Student: The target is the protein with UniProt accession F1RD40: FNISVQSGYEAISQELCVVTCLKDLTSVVDIKTSSRPAMIGSLTDGSTETFWESGDEDKNKTKSITISCVKGINASYVSVHVDNSRDIGNKVTSMIFLCGKAVEDLCRIKQIDLDSRHMGWVTSELPGGDHHVIKIELKGPENTLRVRQVKVLGWKEGESIKIAGQISASVAQQKNCEA

The starting antibody Fv, numbered sequentially along each chain, is: VH: QVQLVQSGAEVKKPGASVKVSCKASGYTFTSYDIHWVRQATGQGLEWMGWMNPYSGDTYYAQKFQGRVTMTRNTSISTAYMELSSLRSEDTAVYYCAREGFDYPYFDYWGQGTTVTVSS VL: QSVLTQPPSVSAAPGQKVTISCSGSSSNIGEKHVHWYQQLPGTAPKLLIYDNYDRPSGIPDRFSGSKSGTSATLGITGLQTGDEADYYCGTYDSSLSAGVVFGGGTKLTVL

Modelled complex:
Amino acid sequence: FNISVQSGYEAISQELCVVTCLKDLTSVVDIKTSSRPAMIGSLTDGSTETFWESGDEDKNKTKSITISCVKGINASYVSVHVDNSRDIGNKVTSMIFLCGKAVEDLCRIKQIDLDSRHMGWVTSELPGGDHHVIKIELKGPENTLRVRQVKVLGWKEGESIKIAGQISASVAQQKNCEA
Amino acid sequence: QVQLVQSGAEVKKPGASVKVSCKASGYTFTSYDIHWVRQATGQGLEWMGWMNPYSGDTYYAQKFQGRVTMTRNTSISTAYMELSSLRSEDTAVYYCAREGFDYPYFDYWGQGTTVTVSS
Amino acid sequence: QSVLTQPPSVSAAPGQKVTISCSGSSSNIGEKHVHWYQQLPGTAPKLLIYDNYDRPSGIPDRFSGSKSGTSATLGITGLQTGDEADYYCGTYDSSLSAGVVFGGGTKLTVL
């Protein structure tokens, strides 16, 4: 179940937030990058005109973005915006999504491959359960790559859930809501 | 219980070579880069380079390019640093250090190997 | 060509606070994480602070790190005689010969 071909995050956000009370949790999660940590603000500033670019301290290691959630924060989707049409020397052509309880205990969820002209959001649904860490491994044909935004959609424990015609605090009901 | 155990002290003459070993235990050896750092008596830390134990890739600081070789044997979880054409200025304690999981900081260090170069 | 500059020594009495500075440039501290290492006399260095602010397990919170612009600072409160050591900042540098760089070290004396 992947969302439509349009700008992935915005389409998903509208549809899911209206029906399921999913929220943008990006400001309440901890985001780290494998390199150039000074540029992390570009991932969360709401602009696709700024970017994080990987740095040479990655060496020959896999480039990545790691998202950590404190207790009570439940991520349901993660979205990554790249623009290979502008970032010609810094393309992202593959993303591997992983999650788990800790950085040393991650399981692969899926891999998404992108063509060399991709522009827009790439979204992964996260499995249910008690994962606290999400990692996005990034690959491209060049020594460096760029990511322009990251968004996390989910819910906070203890918040009410609105379903058409009813209010419920159940996590399972929230994940099964349809418009 | 991550541990890096280095080989014993060495005394060498100028022009010789020295090979220092660093045996890793308590973690997956091929998952973390190994760096080598030296420290002459009363001096600061001097970075020499890194080696990726999975691929065998290396990168050497410019000062040591052409004289240093960093290798490994993955079957025994051991990294090696060989320094050739030794001079008296190479007298130092040589450390191996493990790079951190998510960024190049050094979270575990070997105990050090003293190399003395004297005639 | 990167140079991380630290004061050669600092001193303070037990129970007091001390700070140790580390000055760099835009090609290192300005864009990379800074780490701090403690070297007790006759021992190997030990990681004290990583990623500017974070403490490994077992390091008490009287050790703290901060970073502003191209400079970083290690703070130590409640000084103990066992804190007497050399302290090094370290980071990655992206200048002509990319790699790890260290400050010259700061000797802390507890009087």
């Amino acid at each position: 179940f992947n969302i439509s071909v349009q700008s992935g995050y915005e389409a998903i956000s509208q549809e899911l937030c209206v029906v399921t009370c999913l929220k943008d949790l990006t400001s309440v999660v901890d985001i780290k990058t494998s390199s150039r940590p000074a540029m992390i603000g570009s991932l969360t500033d709401g602009s696709t005109e700024t970017f994080w670019e990987s740095g040479d301290e990655d060496k020959n290691k896999t480039k990545s973005i790691t998202i950590s959630c404190v207790k009570g924060i439940n991520a349901s989707y993660v979205s990554v915006h790249v623009d290979n049409s502008r970032d010609i020397g810094n393309k992202v052509t593959s993303m591997i999504f992983l999650c788990g309880k800790a950085v040393e205990d991650l399981c692969r969820i899926k891999q998404i491959d992108l063509d060399s002209r991709h522009m827009g959001w790439v979204t992964s649904e996260l499995p249910g359960g008690d994962h606290h860490v999400i990692k996005i491994e990034l690959k491209g044909p060049e020594n460096t790559l760029r990511v322009r935004q990251v968004k996390v959609l989910g819910w906070k424990e203890g918040e009410s859930i609105k379903i058409a015609g009813q209010i419920s605090a159940s996590v399972a009901q929230q994940k099964n809501c349809e418009a | 219980q991550v541990q890096l155990v280095q080989s014993g002290a060495e005394v060498k003459k100028p022009g010789a070579s020295v090979k220092v070993s660093c045996k890793a235990s308590g973690y997956t050896f091929t998952s973390y880069d190994i760096h080598w750092v030296r420290q002459a008596t009363g001096q600061g830390l001097e970075w020499m380079g890194w080696m990726n134990p999975y691929s065998g890739d290396t990168y050497y600081a410019q000062k040591f390019q052409g004289r240093v070789t960093m290798t490994r044997n993955t079957s025994i979880s051991t990294a090696y640093m060989e320094l050739s054409s030794l001079r008296s200025e190479d007298t130092a304690v040589y450390y191996c250090a493990r790079e951190g999981f998510d960024y190049p900081y050094f979270d575990y260090w070997g105990q050090g190997t003293t190399v003395t170069v004297s005639s | 060509q990167s140079v991380l500059t630290q004061p050669p020594s600092v001193s303070a009495a037990p129970g007091q606070k001390v700070t140790i500075s580390c000055s760099g440039s835009s090609s290192n501290i300005g864009e990379k994480h800074v780490h701090w290492y403690q070297q007790l006399p006759g021992t190997a260095p030990k990681l004290l602070i990583y990623d500017n602010y974070d403490r490994p397990s077992g390091i008490p919170d009287r050790f703290s790190g901060s970073k502003s612009g191209t400079s970083a600072t290690l703070g130590i409160t409640g000084l103990q005689t066992g804190d007497e050591a050399d302290y090094y900042c370290g980071t990655y540098d992206s200048s002509l010969s990319a790699g790890v760089v260290f400050g010259g070290g700061t000797k802390l004396t507890v009087l």

All structures and effects on binding here are predicted, not measured.

The first round changes H: proline 104 to tryptophan in the heavy chain and L: aspartate 54 to glutamine in the light. The proline rests against target Glu57, and the aspartate forms a salt bridge with target Lys32. What happens?

Tutor: Predicted affinity falls sharply, and no reliable pose emerges. Tryptophan may crowd or reshape CDR-H3, and glutamine gives up a charge pair, but the two effects cannot be separated. The start remains the working design.

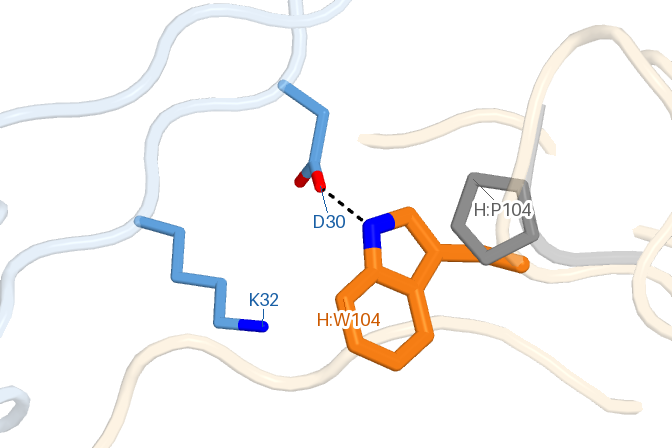
H: proline 104 to tryptophan, with the old binder overlaid on the new pose, the old side chain gray, the new one orange, and target Asp30 and Lys32 blue. Throughout, dashed lines are the polar contacts of just the one model drawn; the discussion ignores those that don't recur across predictions.

Student: What about H: tyrosine 103 to histidine? This CDR-H3 tyrosine lies against target Ser34, Pro37 and Glu57, and hydrogen-bonds to that glutamate.

Tutor: It scores far below the working design, and its placement is uncertain. The shorter histidine probably cannot cover that patch and reach the glutamate as tyrosine does.

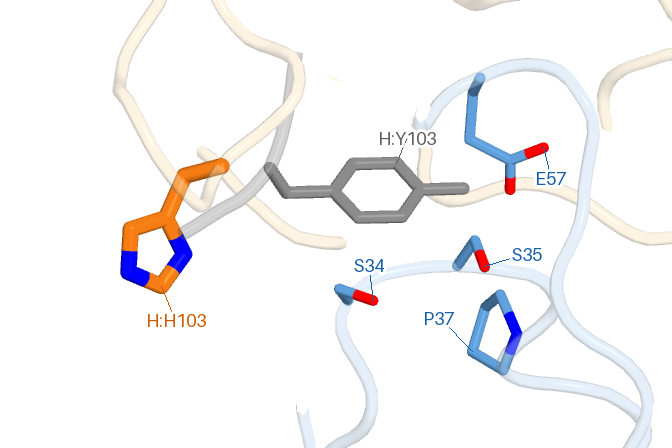
H: tyrosine 103 to histidine, with target Ser34, Ser35, Pro37 and Glu57.

Student: Its neighbor only grazes target Ser34. How does H: aspartate 102 to isoleucine fare?

Tutor: The mutation is computed to be strongly unfavorable, with no dependable pose. That faint contact does not explain so large a loss.

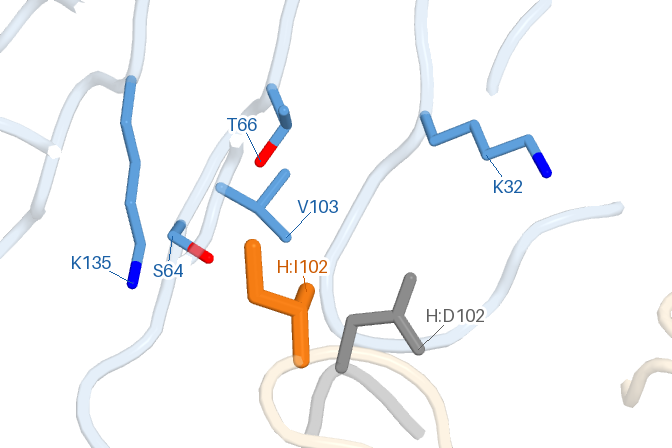
H: aspartate 102 to isoleucine, with target Lys32, Ser64, Thr66, Val103 and Lys135.

Student: And L: serine 94 to alanine, in CDR-L3, where the serine hydrogen-bonds to target Asp56?

Tutor: Predicted affinity decreases greatly, and the complex cannot be modelled with confidence. Alanine lacks only the hydroxyl, which suggests that this hydrogen bond matters.

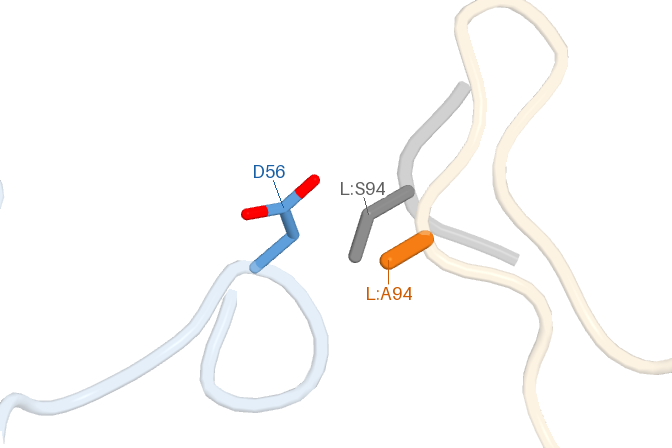
L: serine 94 to alanine, with target Asp56.

Student: The next round pairs L: glutamate 31 to aspartate in CDR-L1 with L: aspartate 54 to lysine in CDR-L2. The old residues form salt bridges with target Arg36 and Lys32, respectively.

Tutor: Predicted affinity rises, and both mutations enter the working design. L:Asp31 keeps the bridge to target Arg36 and also packs against it. L:Lys54 pairs with target Asp30, while L:Asp51 takes over target Lys32. Matching both of those neighboring charges may help, though neither mutation can be credited alone.

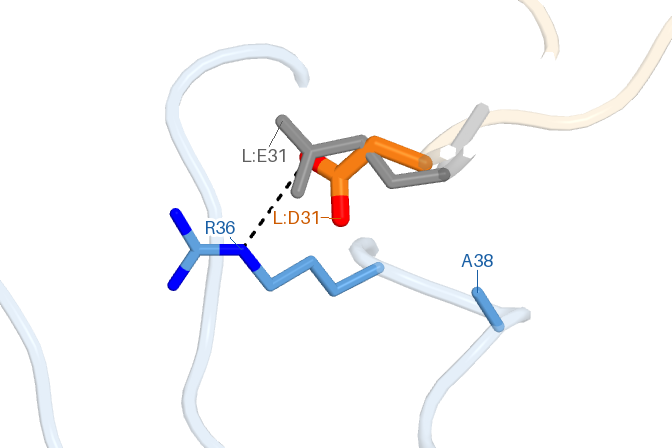
L: glutamate 31 to aspartate, with target Arg36 and Ala38.

Student: What does L: lysine 32 to methionine do? This CDR-L1 lysine bridges to target Asp56 and Glu57 and leans on the latter, but also sits near the positive target Arg36.

Tutor: The variant scores far below the working design and has no trustworthy pose. Methionine is long but neutral, so losing the salt bridges probably outweighs any relief from repulsion.

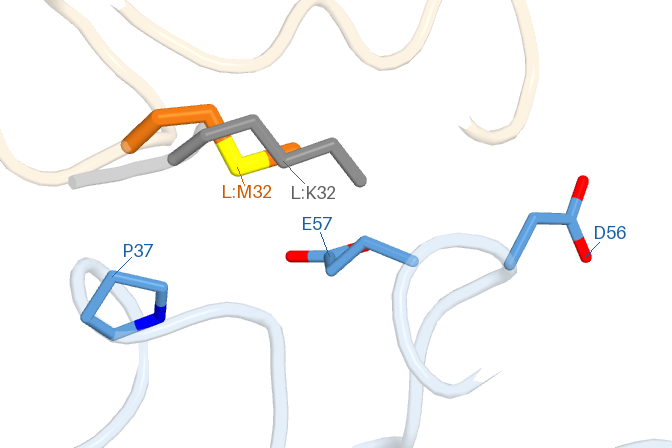
L: lysine 32 to methionine, with target Pro37, Asp56 and Glu57.

Student: Now take H: tyrosine 103 to tryptophan with L: aspartate 31 to glutamate. The tyrosine touches target Ser34 and Pro37 and bonds to Glu57; the aspartate packs and pairs with target Arg36.

Tutor: Together they are computed to be highly unfavorable, leaving the pose unresolved. The starting design accommodates L:Glu31, so suspicion falls on tryptophan, which is bulkier than tyrosine and lacks its hydroxyl. This round does not isolate it, however.

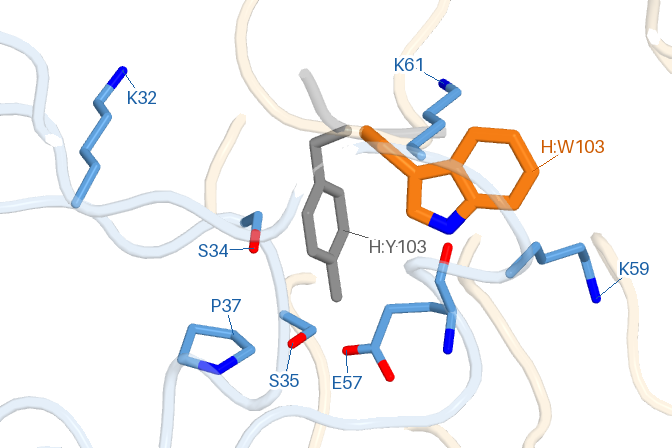
H: tyrosine 103 to tryptophan, with target Lys32, Ser34, Ser35, Pro37, Glu57, Lys59 and Lys61.

Student: Back at the residue facing target Asp56 and Glu57, what about L: lysine 32 to glycine?

Tutor: Predicted affinity falls steeply, and no arrangement is convincing. Glycine removes both charge and side-chain packing, and may also loosen the loop.

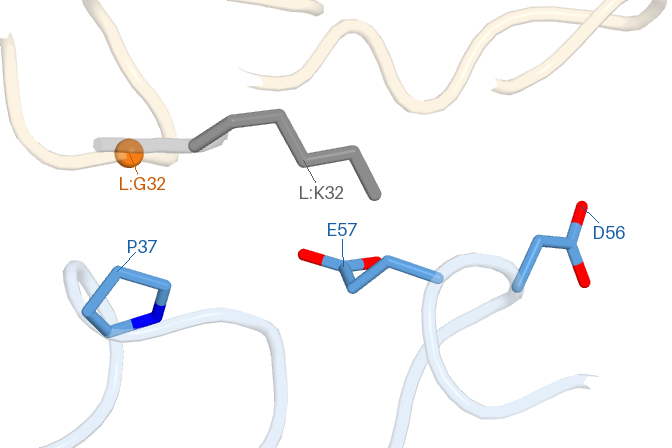
L: lysine 32 to glycine, with target Pro37, Asp56 and Glu57.

Student: And L: lysine 32 to tryptophan, opposite the same acidic pair?

Tutor: That too scores far below the working design, without a settled pose. Flexible, tiny and aromatic replacements all lose, pointing to the positive charge as the likely need. L:Lys32 stays.

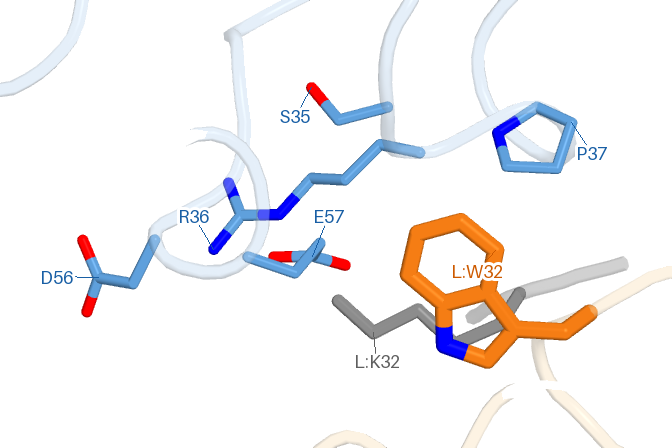
L: lysine 32 to tryptophan, with target Ser35, Arg36, Pro37, Asp56 and Glu57.

Student: In CDR-L3, a ring lies against target Asp56 and Glu57. What follows from L: tyrosine 92 to tryptophan?

Tutor: Predicted affinity increases, and the mutation is kept. L:Trp92 retains that packing, reaches target Lys59 and hydrogen-bonds to target Asp56. The indole plausibly suits this charged patch because it combines a broad face with an NH donor.

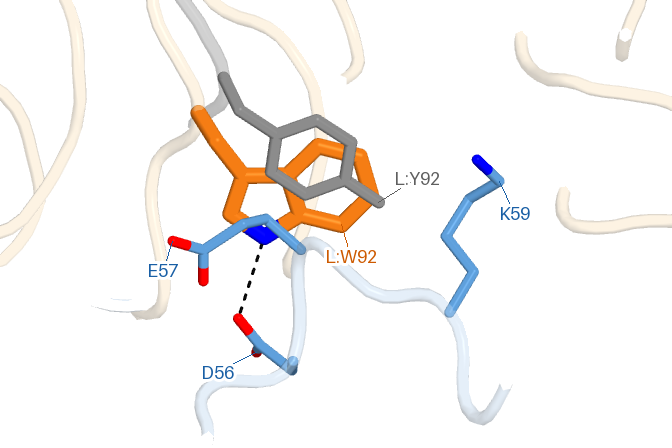
L: tyrosine 92 to tryptophan, with target Asp56, Glu57 and Lys59.

Student: How about L: histidine 33 to tyrosine, in CDR-L1? The histidine sits against target Pro37.

Tutor: This is computed to be strongly favorable and joins the working design. L:Tyr33 packs against target Lys32 as well as Pro37, and hydrogen-bonds to the backbone of target Thr33. Elsewhere, H:Phe101 gains contact with target Leu106 and Lys135, and L:Tyr53 bonds to target Asp30. The longer side chain may anchor the target's strand and help neighboring loops settle.

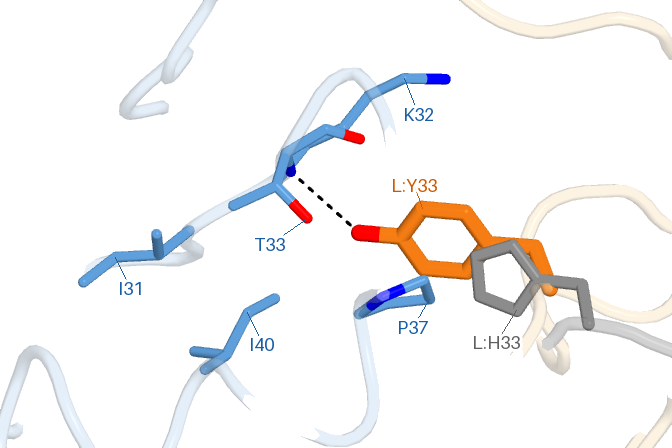
L: histidine 33 to tyrosine, with target Ile31, Lys32, Thr33, Pro37 and Ile40.

Student: With that position now touching target Lys32, Thr33 and Pro37, what does L: tyrosine 33 to aspartate do?

Tutor: Predicted affinity decreases sharply, so tyrosine stays. L:Asp33 keeps only the contact with target Pro37. H:Phe101 loses its backbone hydrogen bond to target Lys32 and its packing on that lysine and Thr66, although H:Asn52 and H:Asp57 gain bonds to target Asn60. Despite the nearby lysine, a short acid apparently cannot replace the ring's reach and surface.

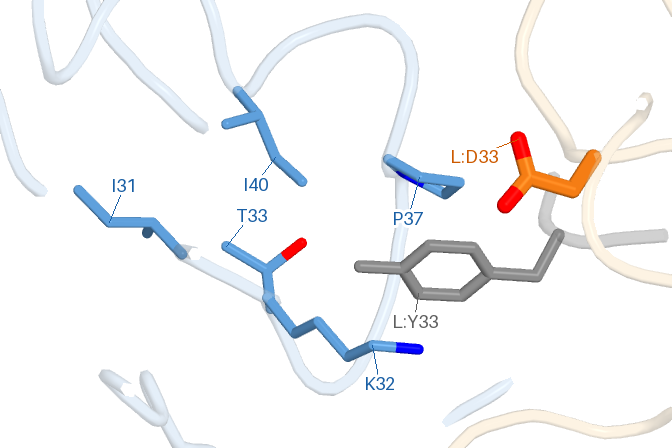
L: tyrosine 33 to aspartate, with target Ile31, Lys32, Thr33, Pro37 and Ile40.

Student: Consider H: aspartate 102 to histidine with L: serine 94 to tyrosine. In the working design, the aspartate now hydrogen-bonds to target Ser64 and pairs with Lys135, while the serine bonds to target Asp56.

Tutor: The pair scores far below the working design. H:His102 touches and hydrogen-bonds to target Lys135, but the salt bridge and Ser64 bond are gone. L:Tyr94 merely brushes target Arg36 and Asp56. Bonds to target Asn60 return, while H:Asp33 loses its bridge to target Lys61 and H:Phe101 lets go of target Lys32. Either larger ring could be shifting the interface.

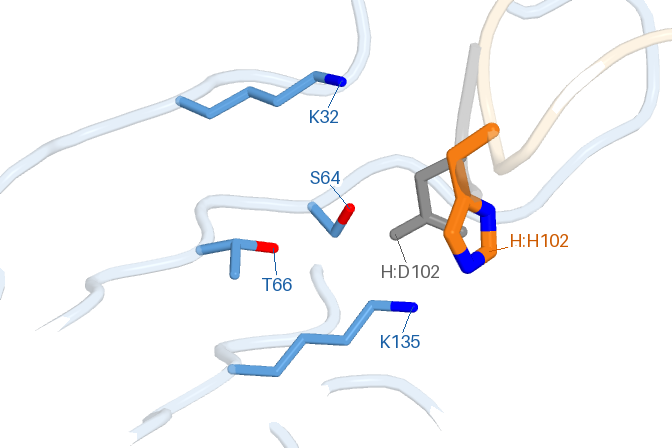
H: aspartate 102 to histidine, with target Lys32, Ser64, Thr66 and Lys135.

Student: What of H: aspartate 33 to lysine with L: tyrosine 33 to isoleucine? The CDR-H1 aspartate bridges target Lys59 and Lys61, and the tyrosine meets target Lys32, Thr33 and Pro37.

Tutor: Predicted affinity falls a long way, with no credible pose, and neither mutation is kept. Lysine probably repels the target's lysines, and isoleucine has no hydroxyl for the backbone bond, but their shares of the loss are unknown.

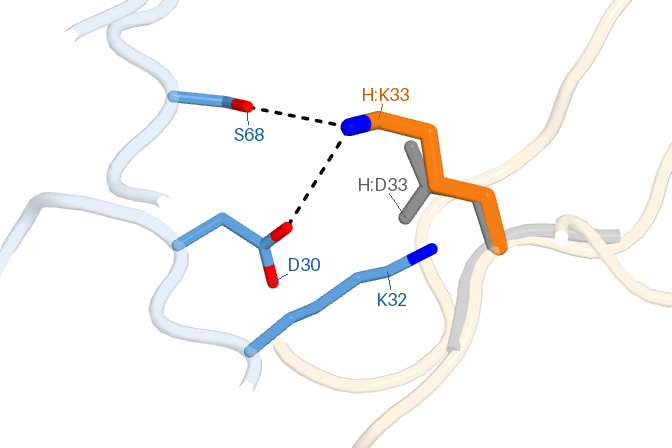
H: aspartate 33 to lysine, with the old binder overlaid on the new pose and target Asp30, Lys32 and Ser68 drawn.

Student: Which design ranks highest overall?

Tutor: The one carrying L:Asp31, L:Tyr33, L:Lys54 and L:Trp92, with the heavy chain unchanged. It scores far above the start, and its interface is predicted with confidence: VH: QVQLVQSGAEVKKPGASVKVSCKASGYTFTSYDIHWVRQATGQGLEWMGWMNPYSGDTYYAQKFQGRVTMTRNTSISTAYMELSSLRSEDTAVYYCAREGFDYPYFDYWGQGTTVTVSS VL: QSVLTQPPSVSAAPGQKVTISCSGSSSNIGDKYVHWYQQLPGTAPKLLIYDNYKRPSGIPDRFSGSKSGTSATLGITGLQTGDEADYYCGTWDSSLSAGVVFGGGTKLTVL

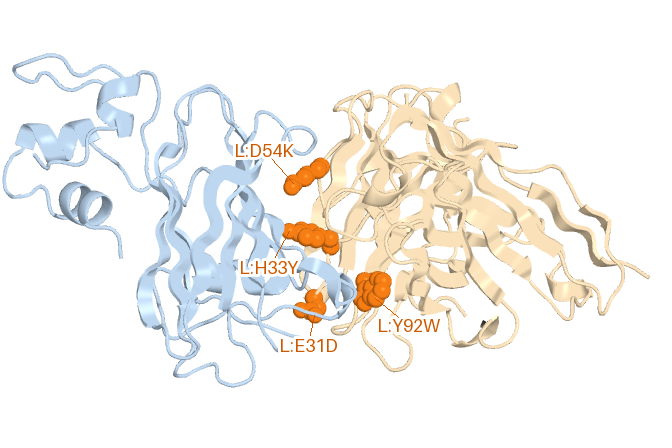
The whole final complex, with the target pale blue, the binder pale orange and side chains that differ from the start as orange spheres.

Student: So what does this target want from a binder?

Tutor: The predictions favor charges matched patch by patch. L:Lys32 faces target Asp56 and Glu57, and L:Lys54 faces target Asp30. Acids meet the target's basic residues: H:Asp33 at Lys59 and Lys61, H:Glu99 at Lys59, H:Asp102 at Lys135, L:Asp31 at Arg36 and L:Asp51 at Lys32.

They also favor aromatics that both pack and hydrogen-bond: L:Tyr33 at target Lys32, Thr33 and Pro37, L:Trp92 at target Asp56, and H:Tyr103 at target Glu57. L:Ser94 supplies a small hydroxyl. H:Phe101 covers a broad surface including target Val103 and Leu106, though no mutation tests it.

The predictions argue against neutralizing L:Lys32, making H:Asp102 hydrophobic, shortening L:Tyr33 or H:Tyr103, or removing the hydroxyl of L:Ser94. Less certainly, since the evidence comes from paired mutations, they also disfavor a bulky replacement for H:Pro104 and a positive charge in place of H:Asp33.